Client: The target is a DUF559 domain-containing protein from unclassified Ignavibacteriota: MKFIPYNTELKLRARELRKRLTKAERKIWADFLSSLNIPIKRQKVLDNYIVDFYCSKAKLVIEVDGDSHSTKDGIEYDEHRTAVLESFGLEVIRFTNDEVLFEFNKVQDTIIEKIASKAGIGIEELI

The starting nanobody is: DVQLVESGGGLVQPGGSLRLSCAASGRNFNLFNFGWFRQAPGKAREFVVAIRRSGTTYDAVSLEGRFTISRDNAKNTVYLQINSLRPEDTAVYYCASILSIYDYDVRNENNFKYWGQGTLVTVSS

Folding the sequences together gives this model.
């Protein structure tokens, strides 16, 4: 995968090309999100961004980000992207790969509570 | 949206052993706590054993450790192992479940939302 360091349009494309299903992304989808009783989209285009998971009824973006975002450029891009998404009334929550792989119960509980609250539905209806 | 189906009941002699199974259908088995309850003829339903999502187990002290619960998340199945069976263990045995996120007391039958139809265990000399 090639990094294009000088052009912000190409940063978006480079990020899209880096969006490969990680073990954590496959796990959270296969073992949890796909089974919820609410529509959740994968790799959803919102404005000029592609997000990992999107629940429109909850106005919620769920991201599984690895530690690869520790660079200054990666941090600044993510902050701007989040600010843009939030300006549309969306909330963005993020989990690391390690949280999904090794603290999965906590990740699931956080997402359940967030979706139920934001969508105004009971947890039992969601599950 | 969870359906629970018990199996493995039948006629056994005192001192014997029996394993009951509870097959759970539906989504997200791993998010639930499970319990076994029983109801002898003419009596109120009573708590036997429970297992939390975490694997922590609880048993009724009056049953003297003869009842053991386990879960197999890969098979979406909960088991009840009954040892040293006595005639007073004759009952219909029910599997029940509740979402673990509520953090309810798993020994209280009123906290469980989903229930199986039950399987009869008869212990006779």
């Amino acid at each position: 995968m090639k990094f294009i360091p000088y052009n912000t349009e190409l940063k978006l494309r480079a990020r899209e090309l880096r969006k490969r299903l990680t073990k954590a992304e496959r796990k959270i989808w296969a073992d949890f999100l796909s089974s919820l009783n609410i529509p959740i989209k994968r790799q959803k285009v919102l404005d000029n961004y592609i997000v990992d998971f999107y629940c429109s009824k909850a106005k919620l973006v769920i991201e599984v980000d690895g530690d690869s975002h520790s660079t200054k450029d990666g941090i600044e891009y993510d902050e701007h992207r989040t600010a843009v998404l939030e300006s549309f009334g969306l909330e963005v929550i993020r989990f690391t790969n390690d949280e999904v792989l090794f603290e999965f119960n906590k990740v699931q509980d956080t997402i359940i509570e967030k979706i139920a609250s934001k969508a105004g539905i009971g947890i039992e209806e969601l599950i | 949206d969870v359906q629970l189906v018990e199996s493995g009941g039948g006629l056994v002699q005192p001192g014997g052993s029996l394993r009951l199974s509870c097959a759970a259908s539906g989504r997200n088995f791993n998010l639930f706590n499970f319990g076994w309850f029983r109801q002898a003829p003419g009596k109120a339903r009573e708590f036997v054993v429970a297992i939390r999502r975490s694997g922590t187990t609880y048993d009724a002290v009056s049953l003297e450790g003869r009842f053991t619960i386990s879960r197999d998340n890969a098979k979406n199945t909960v088991y009840l192992q009954i040892n040293s069976l006595r005639p007073e263990d004759t009952a219909v045995y029910y599997c029940a479940s509740i979402l673990s996120i509520y953090d309810y007391d798993v020994r209280n039958e009123n906290n469980f939302k989903y229930w199986g139809q039950g399987t009869l265990v008869t212990v006779s000399s």

Consultant: All structures and binding effects discussed here come from computation rather than measurement.

Client: The first round changes the nanobody's Arg27 to Gln and Asn28 to Thr, numbering sequentially along the chain. What happens?

Consultant: The pair is predicted to impair binding. In the parent, CDR1's Arg27 hydrogen-bonds to the backbone of target Ser35 and rests against that residue and Asn37, while Asn28 only brushes the target. The variant has no reliable pose. Glutamine may lack arginine's reach, but the substitutions cannot be judged separately. The starting design remains the parent.

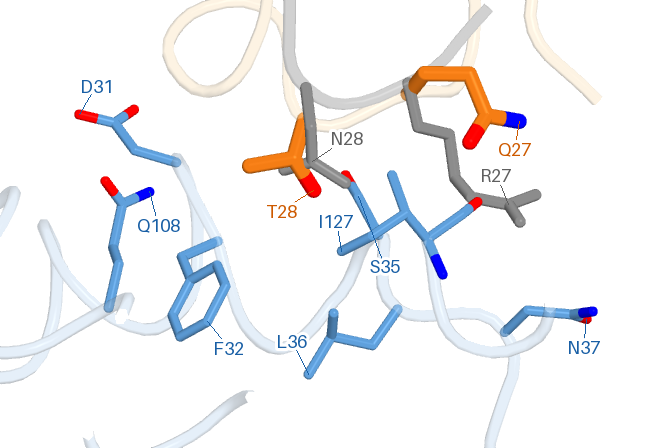
Arg27 to Gln and Asn28 to Thr near target Ser35, Leu36 and Asn37, with old side chains gray, new ones orange and target residues blue. Only one of the repeated predictions is pictured each time, with dashes for its possible hydrogen bonds; a bond that most other predictions lack is treated as absent in the text.

Client: What about Leu99 to Pro, in CDR3?

Consultant: Predicted affinity rises. Leu99 lies against target Glu124 and Ile127, and proline keeps only the Ile127 contact. Meanwhile, the nanobody's Asn28 gains hydrogen bonds to target Ser35 and the backbone of Ile127. Proline restricts the backbone, so it may steady CDR3 in a shape that also lets CDR1 settle closer. Pro99 is carried forward.

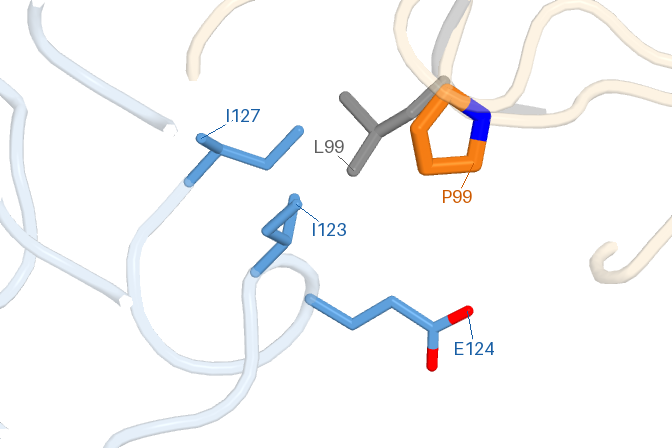
Leu99 to Pro, with target Ile123, Glu124 and Ile127.

Client: And Ile101 to Leu, in the same loop?

Consultant: That underperforms in silico. Both side chains sit against target Asp109, Ile112, Glu113 and Ile123, so the contacts do not explain the loss. Leucine is similarly hydrophobic but branches farther from the backbone, which suggests that exact shape matters on this helical surface. Ile101 stays.

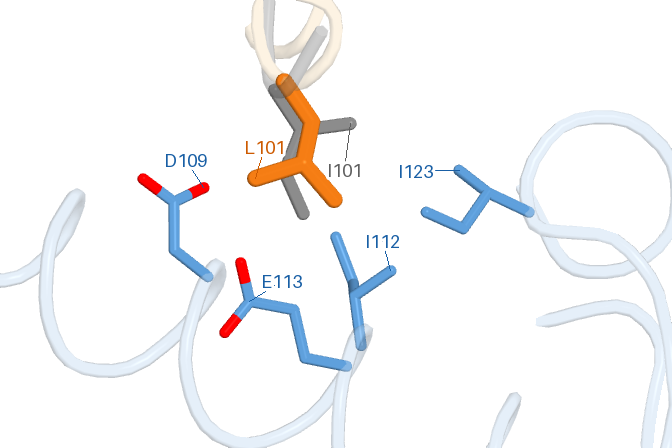
Ile101 to Leu, with target Asp109, Ile112, Glu113 and Ile123.

Client: How do Leu31 to Arg and Tyr114 to Pro fare together?

Consultant: They are expected to reduce affinity sharply, and no dependable pose emerges. In the parent, CDR1's Leu31 nestles against target Gln108, Ile112 and Ile127, while CDR3's Tyr114 grazes Glu124. Arginine would bring a charge into a largely hydrophobic spot, and proline could distort the base of CDR3. Either could be responsible, and neither is kept.

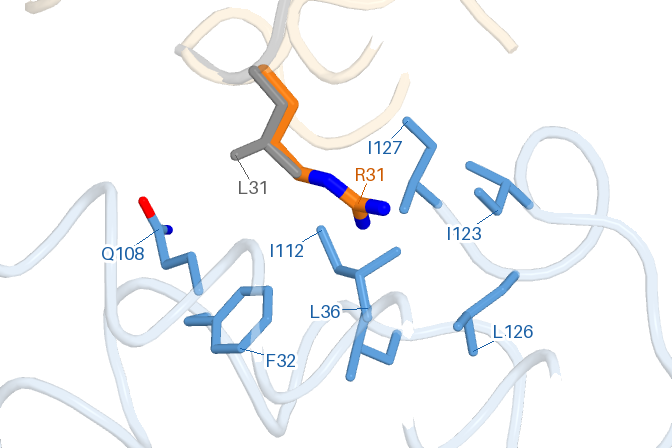
Leu31 to Arg, laid onto the parent's pose, with target Gln108, Ile112 and Ile127.

Client: What does Ser54 to Thr do in CDR2?

Consultant: It is predicted to improve binding. Serine has no lasting contact with the target, whereas threonine lightly touches target Asn105. So faint a contact hardly explains the gain, though the branched side chain might also steady the loop beside the nanobody's Arg53. Thr54 joins Pro99 in the parent.

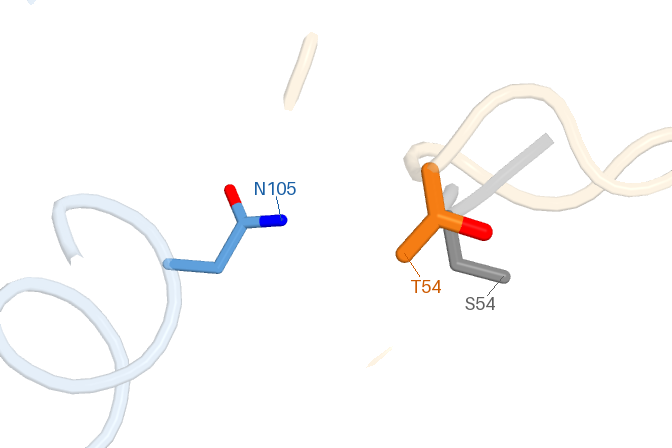
Ser54 to Thr, with target Asn105.

Client: Suppose CDR3's Lys113 goes to Arg?

Consultant: Predicted affinity is essentially unchanged. Both residues lie against target Glu124 and form a salt bridge with it, so either positive side chain seems to serve. The nanobody's Tyr114 gains a hydrogen bond to the same glutamate, without a clear benefit. The parent keeps Lys113.

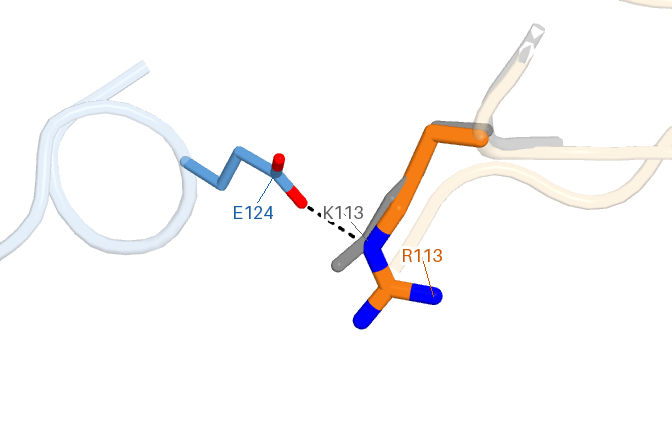
Lys113 to Arg, with target Glu124.

Client: And next door, Phe112 to Tyr?

Consultant: This is predicted to be harmless, though no help either. Neither ring makes sustained contact with the target, so the added hydroxyl presumably has nothing there to engage. Phe112 is retained.

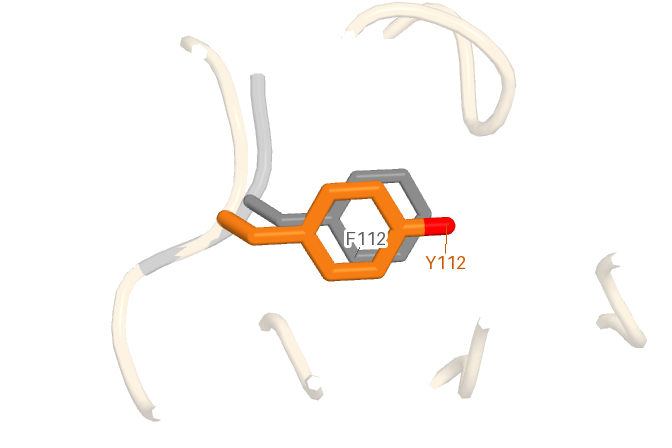
Phe112 to Tyr, with no target residue close enough to be drawn.

Client: Back in CDR1, what comes of Asn30 to Arg with Phe32 to Leu?

Consultant: Predicted affinity falls steeply. In the parent, Asn30 skims target Asp31 and Gln108, and the nanobody's Phe32 presses against Ile127, the target's last residue. The variant cannot be placed with confidence. Leucine may cover Ile127 less well than a ring does, or arginine may crowd the edge of the site, but this round cannot separate the two. Both are dropped.

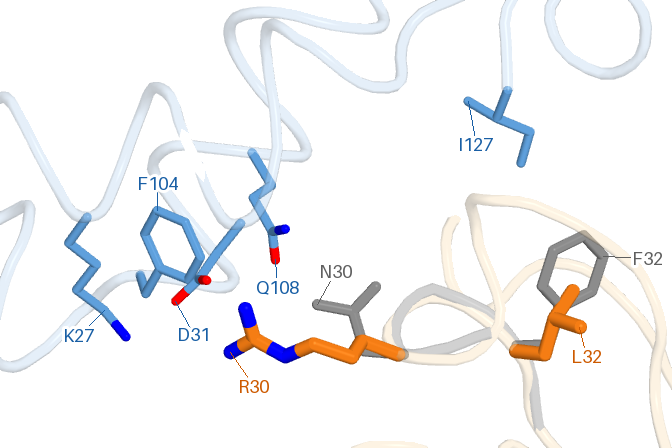
Asn30 to Arg and Phe32 to Leu, laid onto the parent's pose, with target Lys27, Asp31, Gln108 and Ile127.

Client: What if the only substitution is the nanobody's Phe32 to His?

Consultant: That is predicted to be very harmful, and again the pose is uncertain. Histidine is still aromatic, but it is smaller and more polar, probably a poor partner for target Ile127. Both variants at this position are consistent with a need for a large hydrophobic ring, so Phe32 stays.

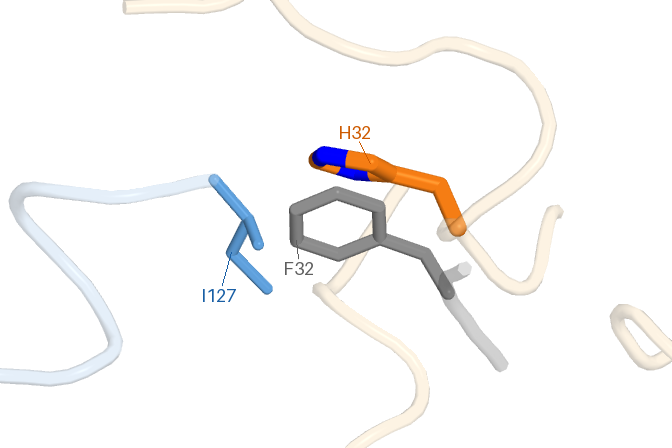
The nanobody's Phe32 to His, with target Ile127.

Client: How about Ile101 to Asn?

Consultant: It underperforms badly in silico, with no trustworthy pose. The parent's isoleucine covers target Ile112 and Ile123, alongside Asp109 and Glu113. Asparagine is not much smaller, but burying its amide against those isoleucines would likely cost hydrogen bonds to water with little in return. The parent stands.

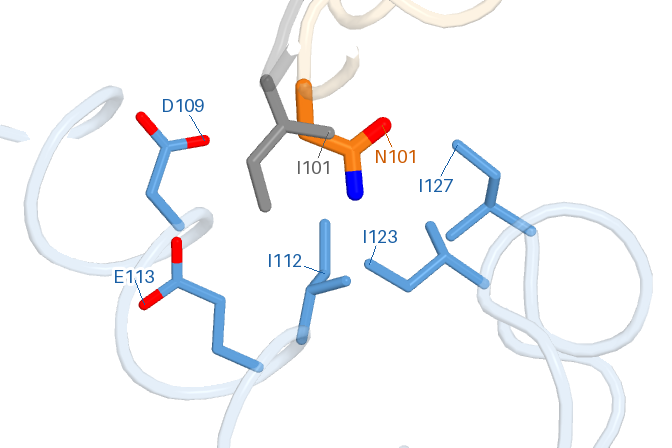
Ile101 to Asn, with target Asp109, Ile112, Glu113, Ile123 and Ile127.

Client: In CDR2, what is the effect of Arg53 to His?

Consultant: A large drop in affinity is expected. Arg53 lies along target Asn105 and forms a salt bridge with Asp109, while the histidine variant finds no convincing pose. Histidine is shorter and mostly uncharged at neutral pH, so it probably cannot maintain that bridge. Arg53 is kept.

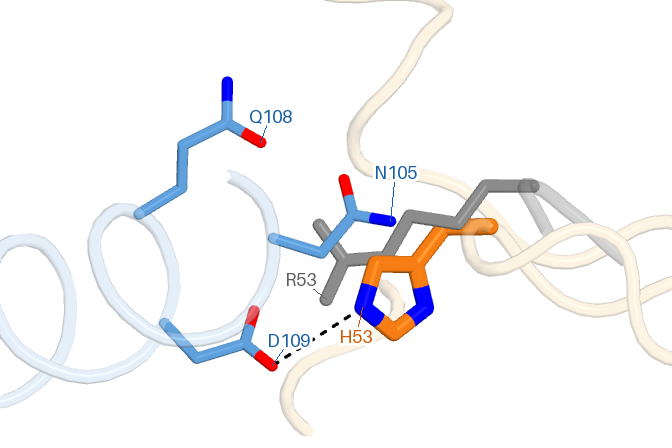
Arg53 to His, with target Asn105, Gln108 and Asp109.

Client: And Arg53 to Tyr, combined with Tyr102 to Phe?

Consultant: Together they are predicted to impair binding severely, leaving the pose unresolved. Tyrosine at 53 has no charge to offer target Asp109. In CDR3, Tyr102 rests on target Ile123 and Glu124 and hydrogen-bonds to the latter, and phenylalanine lacks its hydroxyl. Since replacing Arg53 alone is already costly in the predictions, the effect of Phe102 remains unknown. Neither goes forward.

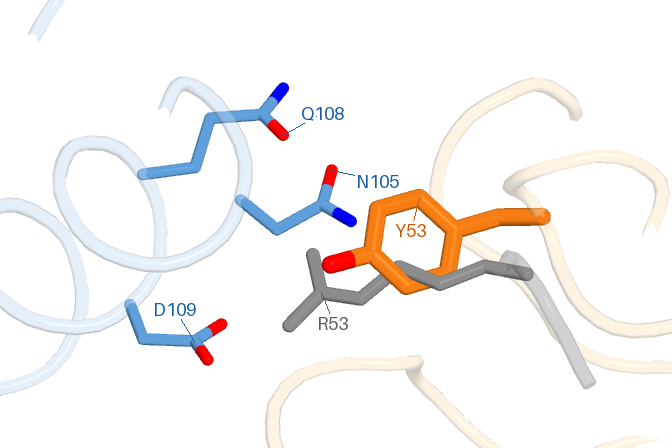
Arg53 to Tyr, with target Asn105, Gln108 and Asp109.

Client: What happens with Ser100 to Gly and Lys113 to Arg, both in CDR3?

Consultant: This combination outperforms the parent in silico. Neither serine nor glycine at 100 holds a contact with the target, and Arg113 preserves the salt bridge to target Glu124. The nanobody's Asn30 gains hydrogen bonds to target Gln108 and the backbone of Asp31, and Tyr114 gains one to Glu124, while Asn28 loses its bond to the Ile127 backbone.

Arg113 alone brings the Tyr114 bond to this same parent with no predicted gain, which points to Gly100, by itself or in concert with the arginine. Glycine may allow a more comfortable turn between Pro99 and Ile101. Both substitutions enter the parent.

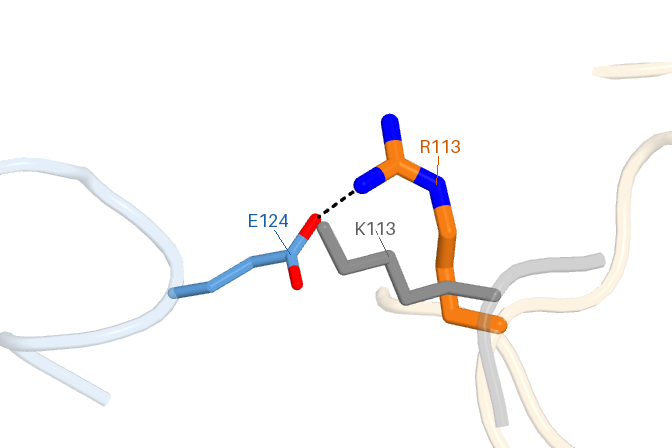
Lys113 to Arg, with target Glu124.

Client: How does the design take Arg53 to Lys with Ile101 to Lys?

Consultant: Predicted affinity falls a long way, and there is no credible pose. Lysine at 53 keeps the charge but may not meet target Asp109 and Asn105 as arginine does. At 101, it could in principle pair with target Asp109 or Glu113, but it gives up a branched hydrophobic contact with Ile112 and Ile123. Their separate effects are unknown, and the parent is unchanged.

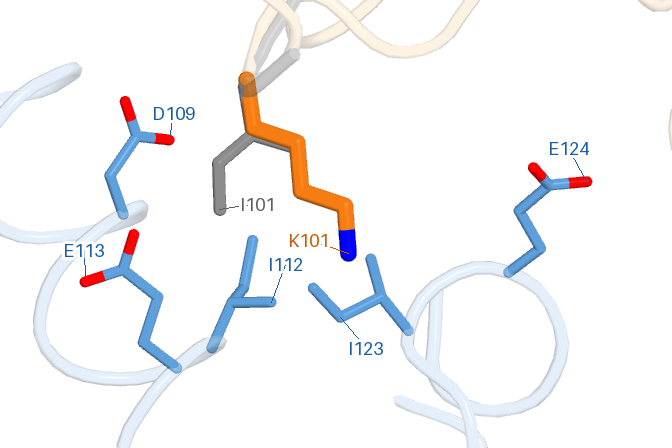
Ile101 to Lys, laid onto the parent's pose, with target Asp109, Ile112, Glu113, Ile123 and Glu124.

Client: What about Ile101 to Arg on its own?

Consultant: It is expected to reduce affinity greatly, with no well-defined pose. Although acidic target residues flank this position, a positive charge evidently does not make up for the isoleucine. The likely inference is that the contact with target Ile112 and Ile123 matters more. Ile101 remains.

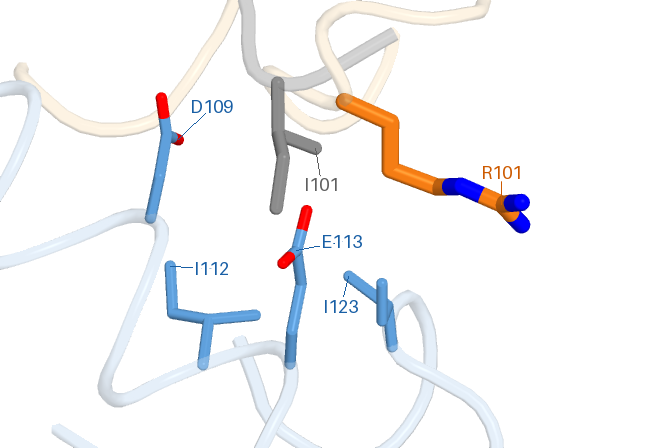
Ile101 to Arg, with target Asp109, Ile112, Glu113 and Ile123.

Client: And Ile101 to Thr?

Consultant: That substitution is predicted to be strongly harmful. Threonine only grazes target Asp109, Ile112 and Ile123, and the Glu113 contact disappears. The nanobody's Asn28 regains its hydrogen bond to the backbone of target Ile127, while Tyr114 loses its bond to Glu124. Threonine branches like isoleucine but is smaller and more polar, so branching alone seems insufficient. It is not adopted.

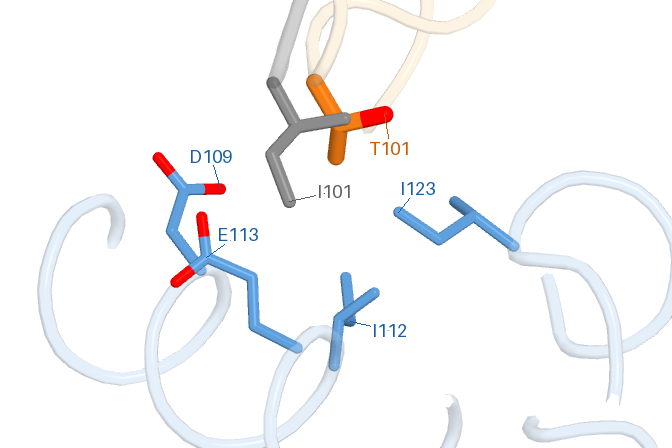
Ile101 to Thr, with target Asp109, Ile112, Glu113 and Ile123.

Client: Which design comes out best overall?

Consultant: The one carrying Ser54 to Thr, Leu99 to Pro, Ser100 to Gly and Lys113 to Arg. It far outperforms the starting nanobody in silico, although its predicted interface is only moderately confident.

Its sequence is: DVQLVESGGGLVQPGGSLRLSCAASGRNFNLFNFGWFRQAPGKAREFVVAIRRTGTTYDAVSLEGRFTISRDNAKNTVYLQINSLRPEDTAVYYCASIPGIYDYDVRNENNFRYWGQGTLVTVSS

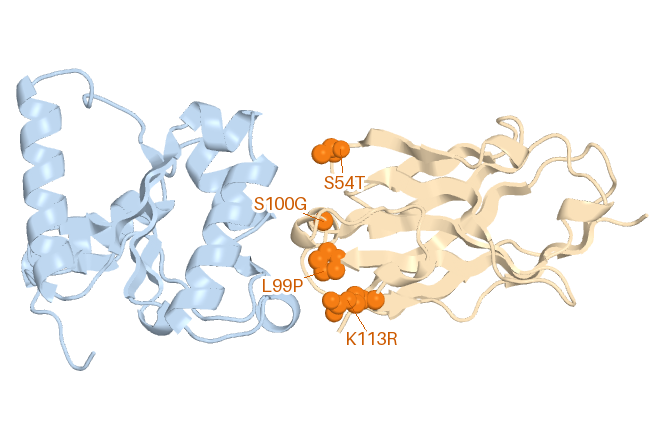
The whole final complex, with the target pale blue, the nanobody pale orange and side chains that differ from the start as orange spheres.

Client: So what does this target want from a binder?

Consultant: The predictions favor hydrophobic cover for the target's isoleucines. The nanobody's Ile101 meets target Ile112 and Ile123, and both its shape and its nonpolar character appear to count. Leu31, Phe32 and Pro99 gather around target Ile127, with a large hydrophobic ring preferred at 32.

Around that core, they favor positive partners for the target's acids: Arg53 for Asp109, and lysine or arginine at 113 for Glu124, which also hydrogen-bonds with the nanobody's Tyr102 and Tyr114. In CDR1, Arg27 and Asn28 bond to the backbone of target Ser35, and Asn30 to target Asp31 and Gln108, though none of these binder residues is tested alone. The predicted gains accompany Thr54, Pro99 and Gly100, which touch the target little or not at all and may work by shaping the loops.

The predictions argue against polar or charged residues at 101, even with acids nearby, and against leucine there too. They also disfavor histidine at 32 and giving up the arginine at 53.